The target was the C2 domain of human Tandem C2 domains nuclear protein: DFGRLNVKLFYNSSVEQIWITVLQCRDLSWPSSYGDTPTVSIKGILTLPKPVHFKSSAKEGSNAIEFMETFVFAIKLQNLQTVRLVFKIQTQTPRKKTIGECSMSLRTLSTQEMDYSLDI

The starting binder was an antibody Fv: VH: QVQLVQSGAEVKKPGASVKVSCKAFGYDLEQNYSHWVRQAPGQGLEWVGWIFLESGITNYAQKFQGRVTMTRDTSISTAYMELSRLRSDDTAVYYCARNPQGRRDLKIWGQGTMVTVSS VL: DIQMTQSPSSVSASVGDRVTIACRASESAGNQRNWYQQRPGKAPQLLIYAISNLQSGVPSRFSGSGSGTDFTLTINSLQPEDFATYYCQQWYSPLATFGGGTKLEIK

Computed backbone of the complex, before any changes:
Amino acid sequence: DFGRLNVKLFYNSSVEQIWITVLQCRDLSWPSSYGDTPTVSIKGILTLPKPVHFKSSAKEGSNAIEFMETFVFAIKLQNLQTVRLVFKIQTQTPRKKTIGECSMSLRTLSTQEMDYSLDI
Amino acid sequence: QVQLVQSGAEVKKPGASVKVSCKAFGYDLEQNYSHWVRQAPGQGLEWVGWIFLESGITNYAQKFQGRVTMTRDTSISTAYMELSRLRSDDTAVYYCARNPQGRRDLKIWGQGTMVTVSS
Amino acid sequence: DIQMTQSPSSVSASVGDRVTIACRASESAGNQRNWYQQRPGKAPQLLIYAISNLQSGVPSRFSGSGSGTDFTLTINSLQPEDFATYYCQQWYSPLATFGGGTKLEIK
Repeated sequence: DFGRLNVKLFYNSSVEQIWITVLQCRDLSWPSSYGDTPTVSIKGILTLPKPVHFKSSAKEGSNAIEFMETFVFAIKLQNLQTVRLVFKIQTQTPRKKTIGECSMSLRTLSTQEMDYSLDI
Repeated sequence: QVQLVQSGAEVKKPGASVKVSCKAFGYDLEQNYSHWVRQAPGQGLEWVGWIFLESGITNYAQKFQGRVTMTRDTSISTAYMELSRLRSDDTAVYYCARNPQGRRDLKIWGQGTMVTVSS
Repeated sequence: DIQMTQSPSSVSASVGDRVTIACRASESAGNQRNWYQQRPGKAPQLLIYAISNLQSGVPSRFSGSGSGTDFTLTINSLQPEDFATYYCQQWYSPLATFGGGTKLEIK
């Protein structure tokens, strides 16, 4: 209901890396309580036993925000079978606040680049 | 906090091989990539490849495929680059650098190793 | 194949000047675009990472910006220690590519 997050994922087996690209947020609905345009970042979490965290640059908020940032982690494919990829949409100004969340299972992670659209 | 110290300068003839070492002092993580970057005299930086220290998995620039081998010995915090079938245009300073996984930048660099290939 | 074009190849400037150096990639490949400073006889040093983030210890007169295929390094109020060669870099995973360099010389 808040919007959609577009990401690109694949597993590069030749170098044992998961590639995660945060593409864009689309169709965002801003709560009326935000007076000024906030800055927004995407925080990502791979839910391994020792969780892996990453965070996009902050971008000026709007109904559609382009990030186009790639994050690459060395993780064996077998270690991703029970892992979820969680994204948190966070304001950074005027204060840090999580305004949305989405996630996906990595059980069937592709070795081909695949685009995903996740409901926030 | 981490310092990279490379092996000394080398002079080689065409057709020979050279192996350059890069030892980390201080805090070195197995979750680092060790990169190699070279710079011919008066020229720019040229990326050669990386090795992931934990796994030993390598990735080389296409130009060096078949001539470069990167290895490591994590027990002594050392990465190695070996370049074979040397040519005069391999004359360069060879730098190592560390890249922790999850970041895509080269923060920590060695001092460089001059390799001279002369006929 | 991603090509990196860095311009200018050299610039002559005075202390106090503002200098802008540009890089263009042949394709957009995300925001992993970095800048390095290399003084004569020294290894490169990371200056800016991920387009606009200053590495710890880098003076605030340095800034980075950019989007898509274009990104820039700006030095405001040039200081004597800033005369060096500057390189942009892009990561096109699993590969990295450097720009050709910009030599900044004292006028």

The site lay on the target's β-strands and an adjoining loop. Heavy-chain residues met target Val15, Glu16 and Gln17, along with Val72 and Ala74, while the light chain lay against target Trp19 and the stretch from Phe67 to Glu69. Binder residues are labelled heavy or light and numbered sequentially along each chain, not by an antibody convention. None of these binders was made or assayed; all structures and outcomes were computed. Each candidate was built from, and compared with, the best design so far, called the reference.

## Candidate 1: heavy Ile57Lys and light Arg33Phe

Heavy Ile57Lys changed a CDR-H2 residue that rested on target Val15 and Glu16, while light Arg33Phe changed a CDR-L1 residue with no consistent target contact. The pair was predicted to be tolerated, without benefit, and the starting design remained the reference.

The lysine kept the contact with Glu16 but not Val15, and the phenylalanine found no lasting partner. A positive charge near the glutamate may have offset the lost hydrophobic contact, although no salt bridge appeared.

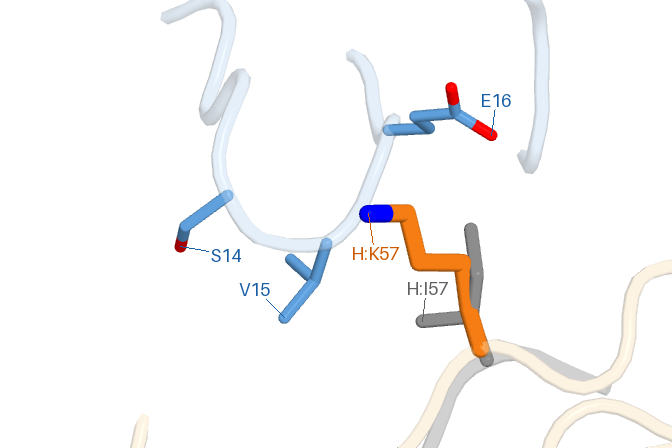
Heavy Ile57Lys is shown with the old side chain in gray, the new one in orange, and target Ser14, Val15 and Glu16 in blue. Throughout, dashed lines are the polar contacts of just the one model drawn; the discussion ignores those that don't recur across predictions.

## Candidate 2: heavy Tyr33Phe and Thr58Asp

Heavy Tyr33Phe removed the hydroxyl from a CDR-H1 tyrosine that hydrogen-bonded to target Gln17. Heavy Thr58Asp added a charge in CDR-H2, where threonine had only grazed target Val15. Predicted affinity fell sharply, and both replacements were dropped.

The binder could no longer be placed reliably on the target. Losing the bond to Gln17 was a plausible cause, but its effect could not be separated from that of the aspartate.

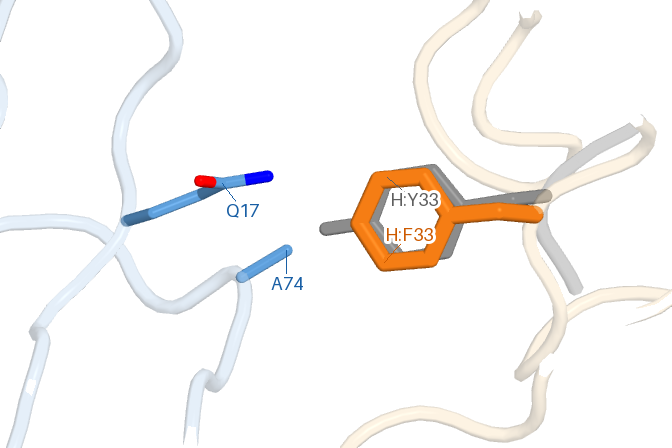
Heavy Tyr33Phe is shown beside target Gln17 and Ala74.

## Candidate 3: heavy Gln101Leu

In CDR-H3, heavy Gln101Leu replaced a glutamine that lay against target Ala74 and hydrogen-bonded to its backbone. This candidate was far inferior by the score, so the reference stood.

No dependable binding arrangement emerged. Leucine is similar in size to glutamine but its side chain cannot form hydrogen bonds, which suggested that the amide helped anchor the loop to the target strand.

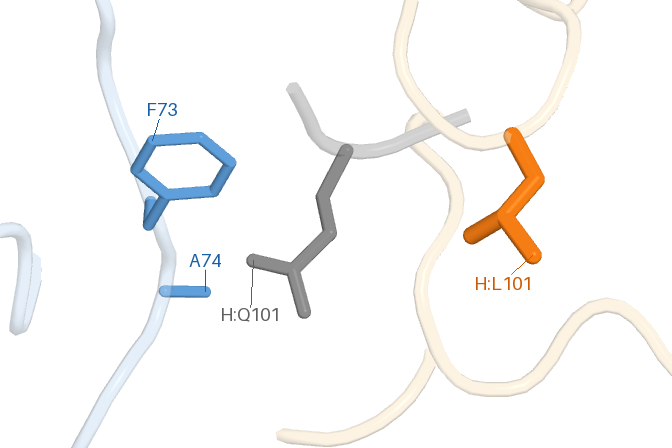
Heavy Gln101Leu is laid onto the reference pose near target Phe73 and Ala74.

## Candidate 4: light Pro94Leu

Light Pro94Leu altered a CDR-L3 proline that sat against target Trp19. Predicted affinity rose, and this candidate became the reference.

Leucine retained the Trp19 contact and also reached target Val15. Its longer, branched side chain probably buried more of the hydrophobic surface between them.

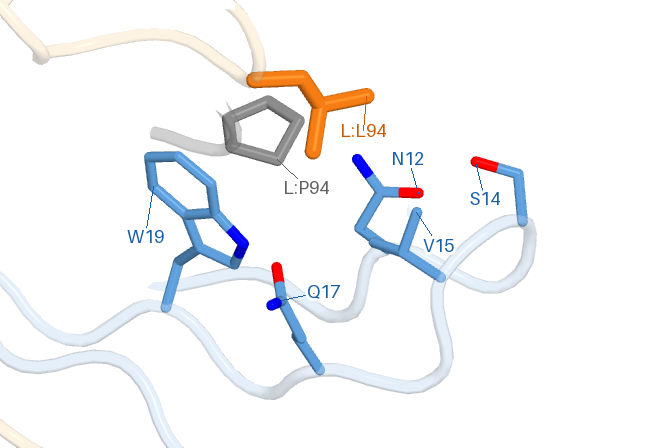
Light Pro94Leu is shown among target Asn12, Ser14, Val15, Gln17 and Trp19.

## Candidate 5: light Ser52Asp

Light Ser52Asp put a negative charge in CDR-L2, where serine had made no persistent contact with the target. The candidate was about level with the reference by the score and was not kept.

The aspartate formed a salt bridge with target Lys59, and light Asn31 gained hydrogen bonds to the backbone of target Phe67 and Met68. These additions brought no clear benefit, perhaps because polar groups must give up favorable interactions with water in order to pair.

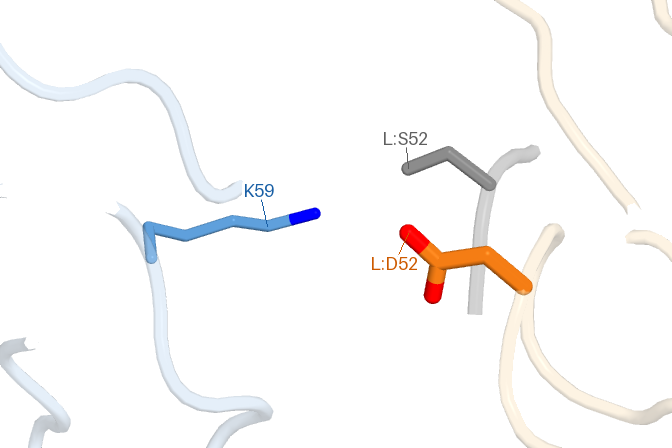
Light Ser52Asp is shown with target Lys59.

## Candidate 6: light Ser52Arg

Light Ser52Arg gave the same unengaged position a positive charge. Predicted affinity held roughly steady, and the reference kept its serine.

The arginine lay close to target Lys59, where some repulsion might have been expected. Since neither charge mattered much, this position was probably exposed enough for water to screen both.

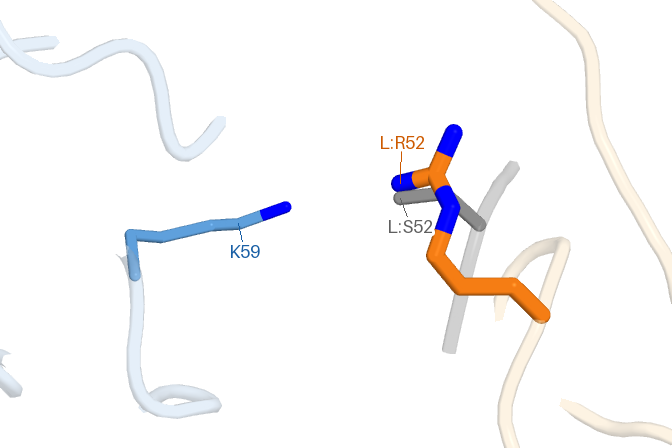
Light Ser52Arg is shown with target Lys59.

## Candidate 7: light Leu94Phe

Light Leu94Phe placed an aromatic ring where leucine had touched target Val15 and Trp19. The replacement was predicted to be tolerated but no better, so leucine stayed.

Phenylalanine kept both contacts and extended to target Phe10, Asn12 and Gln17. The wider footprint may have been offset by the cost of fitting a larger, more rigid side chain.

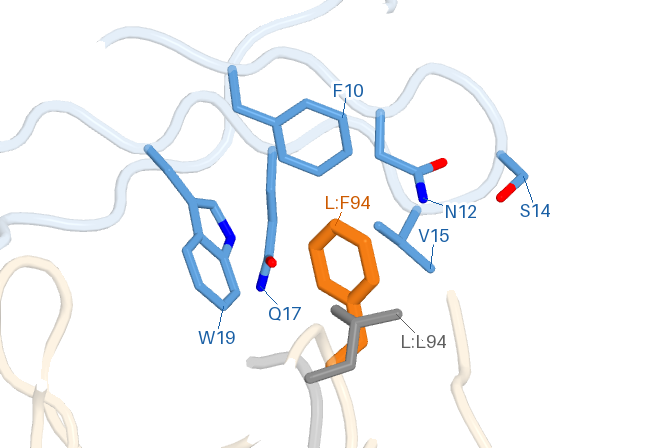
Light Leu94Phe is shown among target Phe10, Asn12, Ser14, Val15, Gln17 and Trp19.

## Candidate 8: heavy Arg104Gly

Heavy Arg104Gly removed a CDR-H3 side chain that leaned on target Trp19 and Val72. It was predicted to be severely damaging and was set aside.

The modelled complex had no trustworthy geometry. Glycine offers almost no packing surface and frees the backbone, so the loop may have lost both its support and its shape.

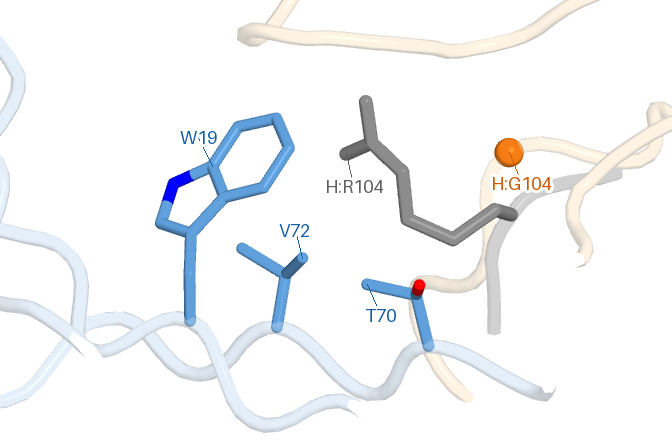
Heavy Arg104Gly is overlaid on the reference pose beside target Trp19, Thr70 and Val72.

## Candidate 9: heavy Ile57Tyr

Heavy Ile57Tyr enlarged the CDR-H2 residue in contact with target Val15 and Glu16. Predicted affinity fell steeply, leaving the reference unchanged.

The binder's position on the target became uncertain. Flexible lysine had been accepted here in candidate 1, alongside another replacement, so the likelier problem was the bulk of a rigid ring against the target loop, more than the loss of isoleucine itself.

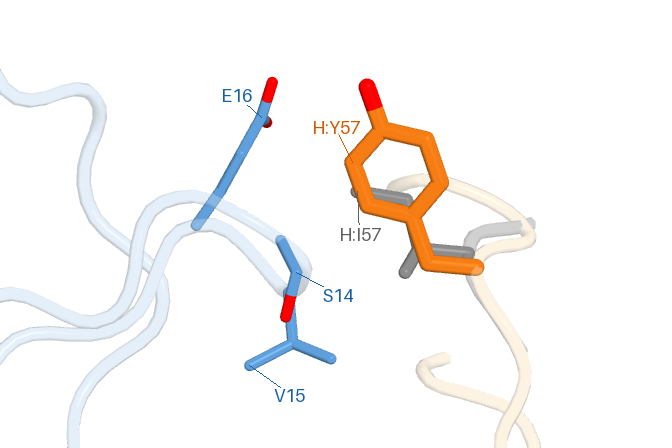
Heavy Ile57Tyr is laid onto the reference pose near target Ser14, Val15 and Glu16.

## Candidate 10: light Leu94Tyr

Light Leu94Tyr exchanged the leucine spanning target Val15 and Trp19 for a ring with a polar tip. By the score this candidate was inferior, and leucine was retained.

Tyrosine touched Val15 but lost Trp19, while light Asn31 gained a hydrogen bond to the backbone of target Met68. Because phenylalanine had been tolerated, the hydroxyl was the likely difficulty: it may have been costly to bury and turned the ring away from Trp19.

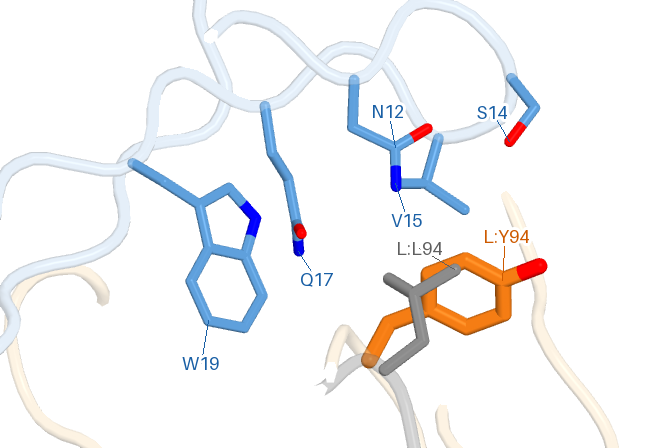
Light Leu94Tyr is shown among target Asn12, Ser14, Val15, Gln17 and Trp19.

## Candidate 11: light Asn31Leu and Ser93Gly

Light Asn31Leu changed a CDR-L1 residue lying against target Met68, and light Ser93Gly trimmed a CDR-L3 residue that only brushed target Trp19 in the reference. Together they were predicted to be advantageous, and both joined light Leu94 in the new reference.

Leucine still met Met68 and glycine still skimmed Trp19, so the contacts did not explain the gain. A nonpolar side chain may have suited methionine better, or glycine may have relaxed CDR-L3, but neither replacement was tried alone.

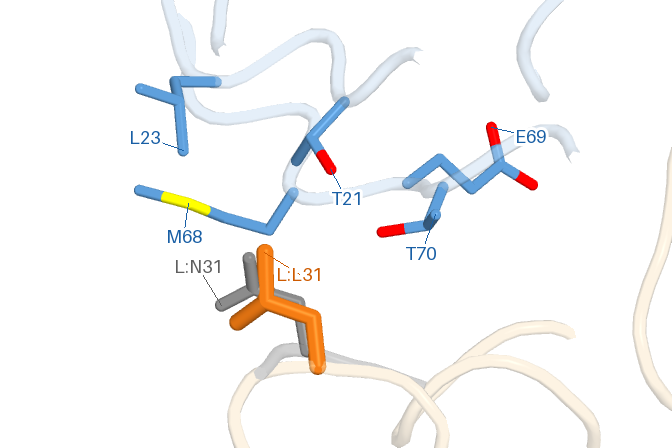
Light Asn31Leu is shown with target Thr21, Leu23, Met68, Glu69 and Thr70.

## Candidate 12: heavy Arg104Phe

Heavy Arg104Phe substituted an aromatic ring for the arginine, which in this reference rested on target Val72. A large fall in predicted affinity followed, and the replacement was discarded.

Phenylalanine still touched Val72, but heavy Gln101 lost its hydrogen bond to the backbone of target Ala74. The ring may have displaced CDR-H3, breaking the same bond that candidate 3 had implicated.

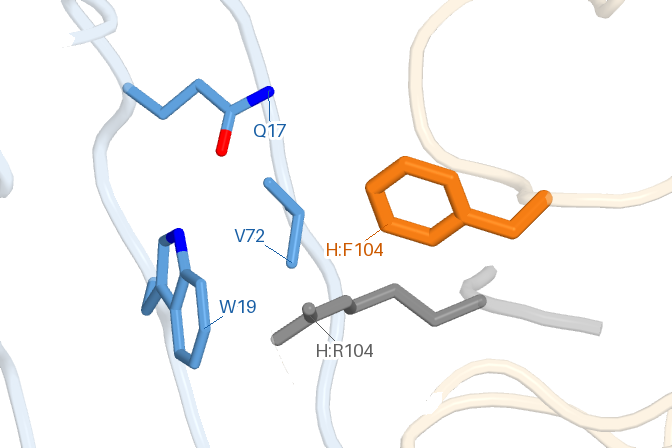
Heavy Arg104Phe is shown beside target Gln17, Trp19 and Val72.

## Candidate 13: heavy Phe52Tyr and Gly102Leu

Heavy Phe52Tyr added a hydroxyl to the CDR-H2 ring touching target Ala74. Heavy Gly102Leu added a side chain where the CDR-H3 backbone hydrogen-bonded to that of target Val72. The pair was predicted to be strongly damaging and was not carried forward.

No convincing bound structure was obtained. Leucine could have obstructed the close approach of the backbones, or the hydroxyl could have fitted poorly beside Ala74; either or both may have been responsible.

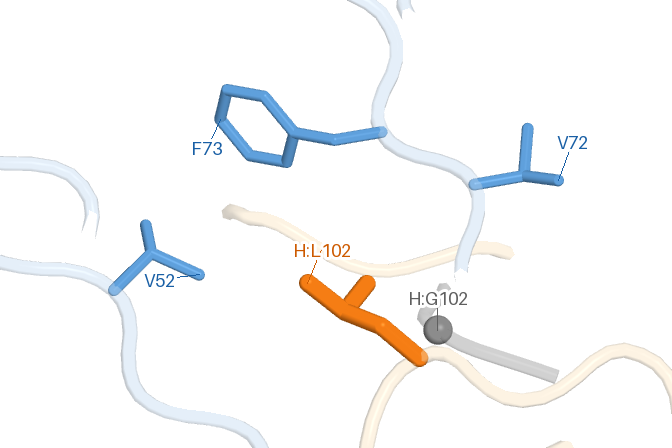
Heavy Gly102Leu is shown with target Val52, Val72 and Phe73.

## Candidate 14: heavy Arg104Pro

Heavy Arg104Pro put a compact, cyclic residue in place of the arginine on target Val72. Predicted affinity rose greatly, and the candidate became the reference.

Proline contacted target Thr70 as well as Val72. Elsewhere, heavy Tyr33 and Trp50 gained packing against target Gln17, as did heavy Asn59 against target Val15. Proline probably held CDR-H3 in a shape that let the heavy chain settle closer, whereas glycine may have been too flexible and phenylalanine too broad.

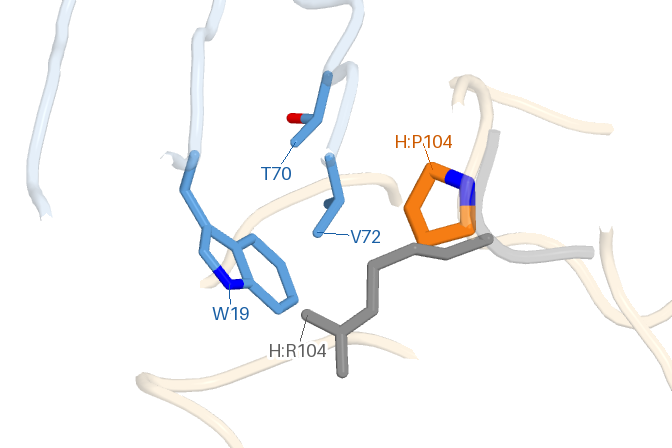
Heavy Arg104Pro is shown beside target Trp19, Thr70 and Val72.

## The resulting design

Candidate 14 was the best overall, far superior to the start by the score. It carried heavy Arg104Pro with light Asn31Leu, Ser93Gly and Pro94Leu.

Its sequence was: VH: QVQLVQSGAEVKKPGASVKVSCKAFGYDLEQNYSHWVRQAPGQGLEWVGWIFLESGITNYAQKFQGRVTMTRDTSISTAYMELSRLRSDDTAVYYCARNPQGRPDLKIWGQGTMVTVSS VL: DIQMTQSPSSVSASVGDRVTIACRASESAGLQRNWYQQRPGKAPQLLIYAISNLQSGVPSRFSGSGSGTDFTLTINSLQPEDFATYYCQQWYGLLATFGGGTKLEIK

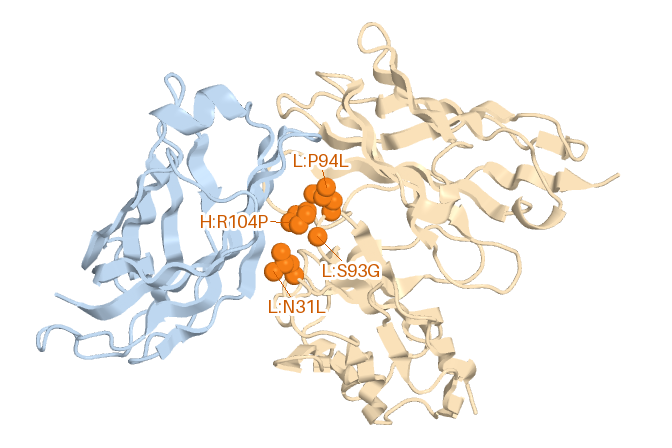
The whole final complex is shown with the target in pale blue, the binder in pale orange, and side chains that differ from the start as orange spheres.

## What the predictions favored

The final interface was modelled with confidence, with CDR-H3 running along target Thr70 to Ala74. There the predictions favored glutamine at heavy 101 and glycine at heavy 102, both hydrogen-bonded to the target backbone, and a compact, rigid proline at heavy 104. Around target Val15 to Gln17, they favored keeping heavy Tyr33 as a hydrogen-bond partner and a non-aromatic side chain at heavy 57. Heavy Trp50 and Phe52 supplied aromatic packing.

On the light chain, they favored leucine or phenylalanine at 94, spanning target Val15 and Trp19, and Leu31 together with Gly93. In the final complex, light Leu31 lay against target Lys8, Trp19 and Thr21, while light Ile51 covered target Met68. Charge at light 52 made little difference.

The predictions argued against tyrosine at heavy 57 or light 94, leucine at heavy 101, and glycine or phenylalanine at heavy 104. They also disfavored heavy Tyr33Phe with Thr58Asp, and heavy Phe52Tyr with Gly102Leu, each judged only as a pair.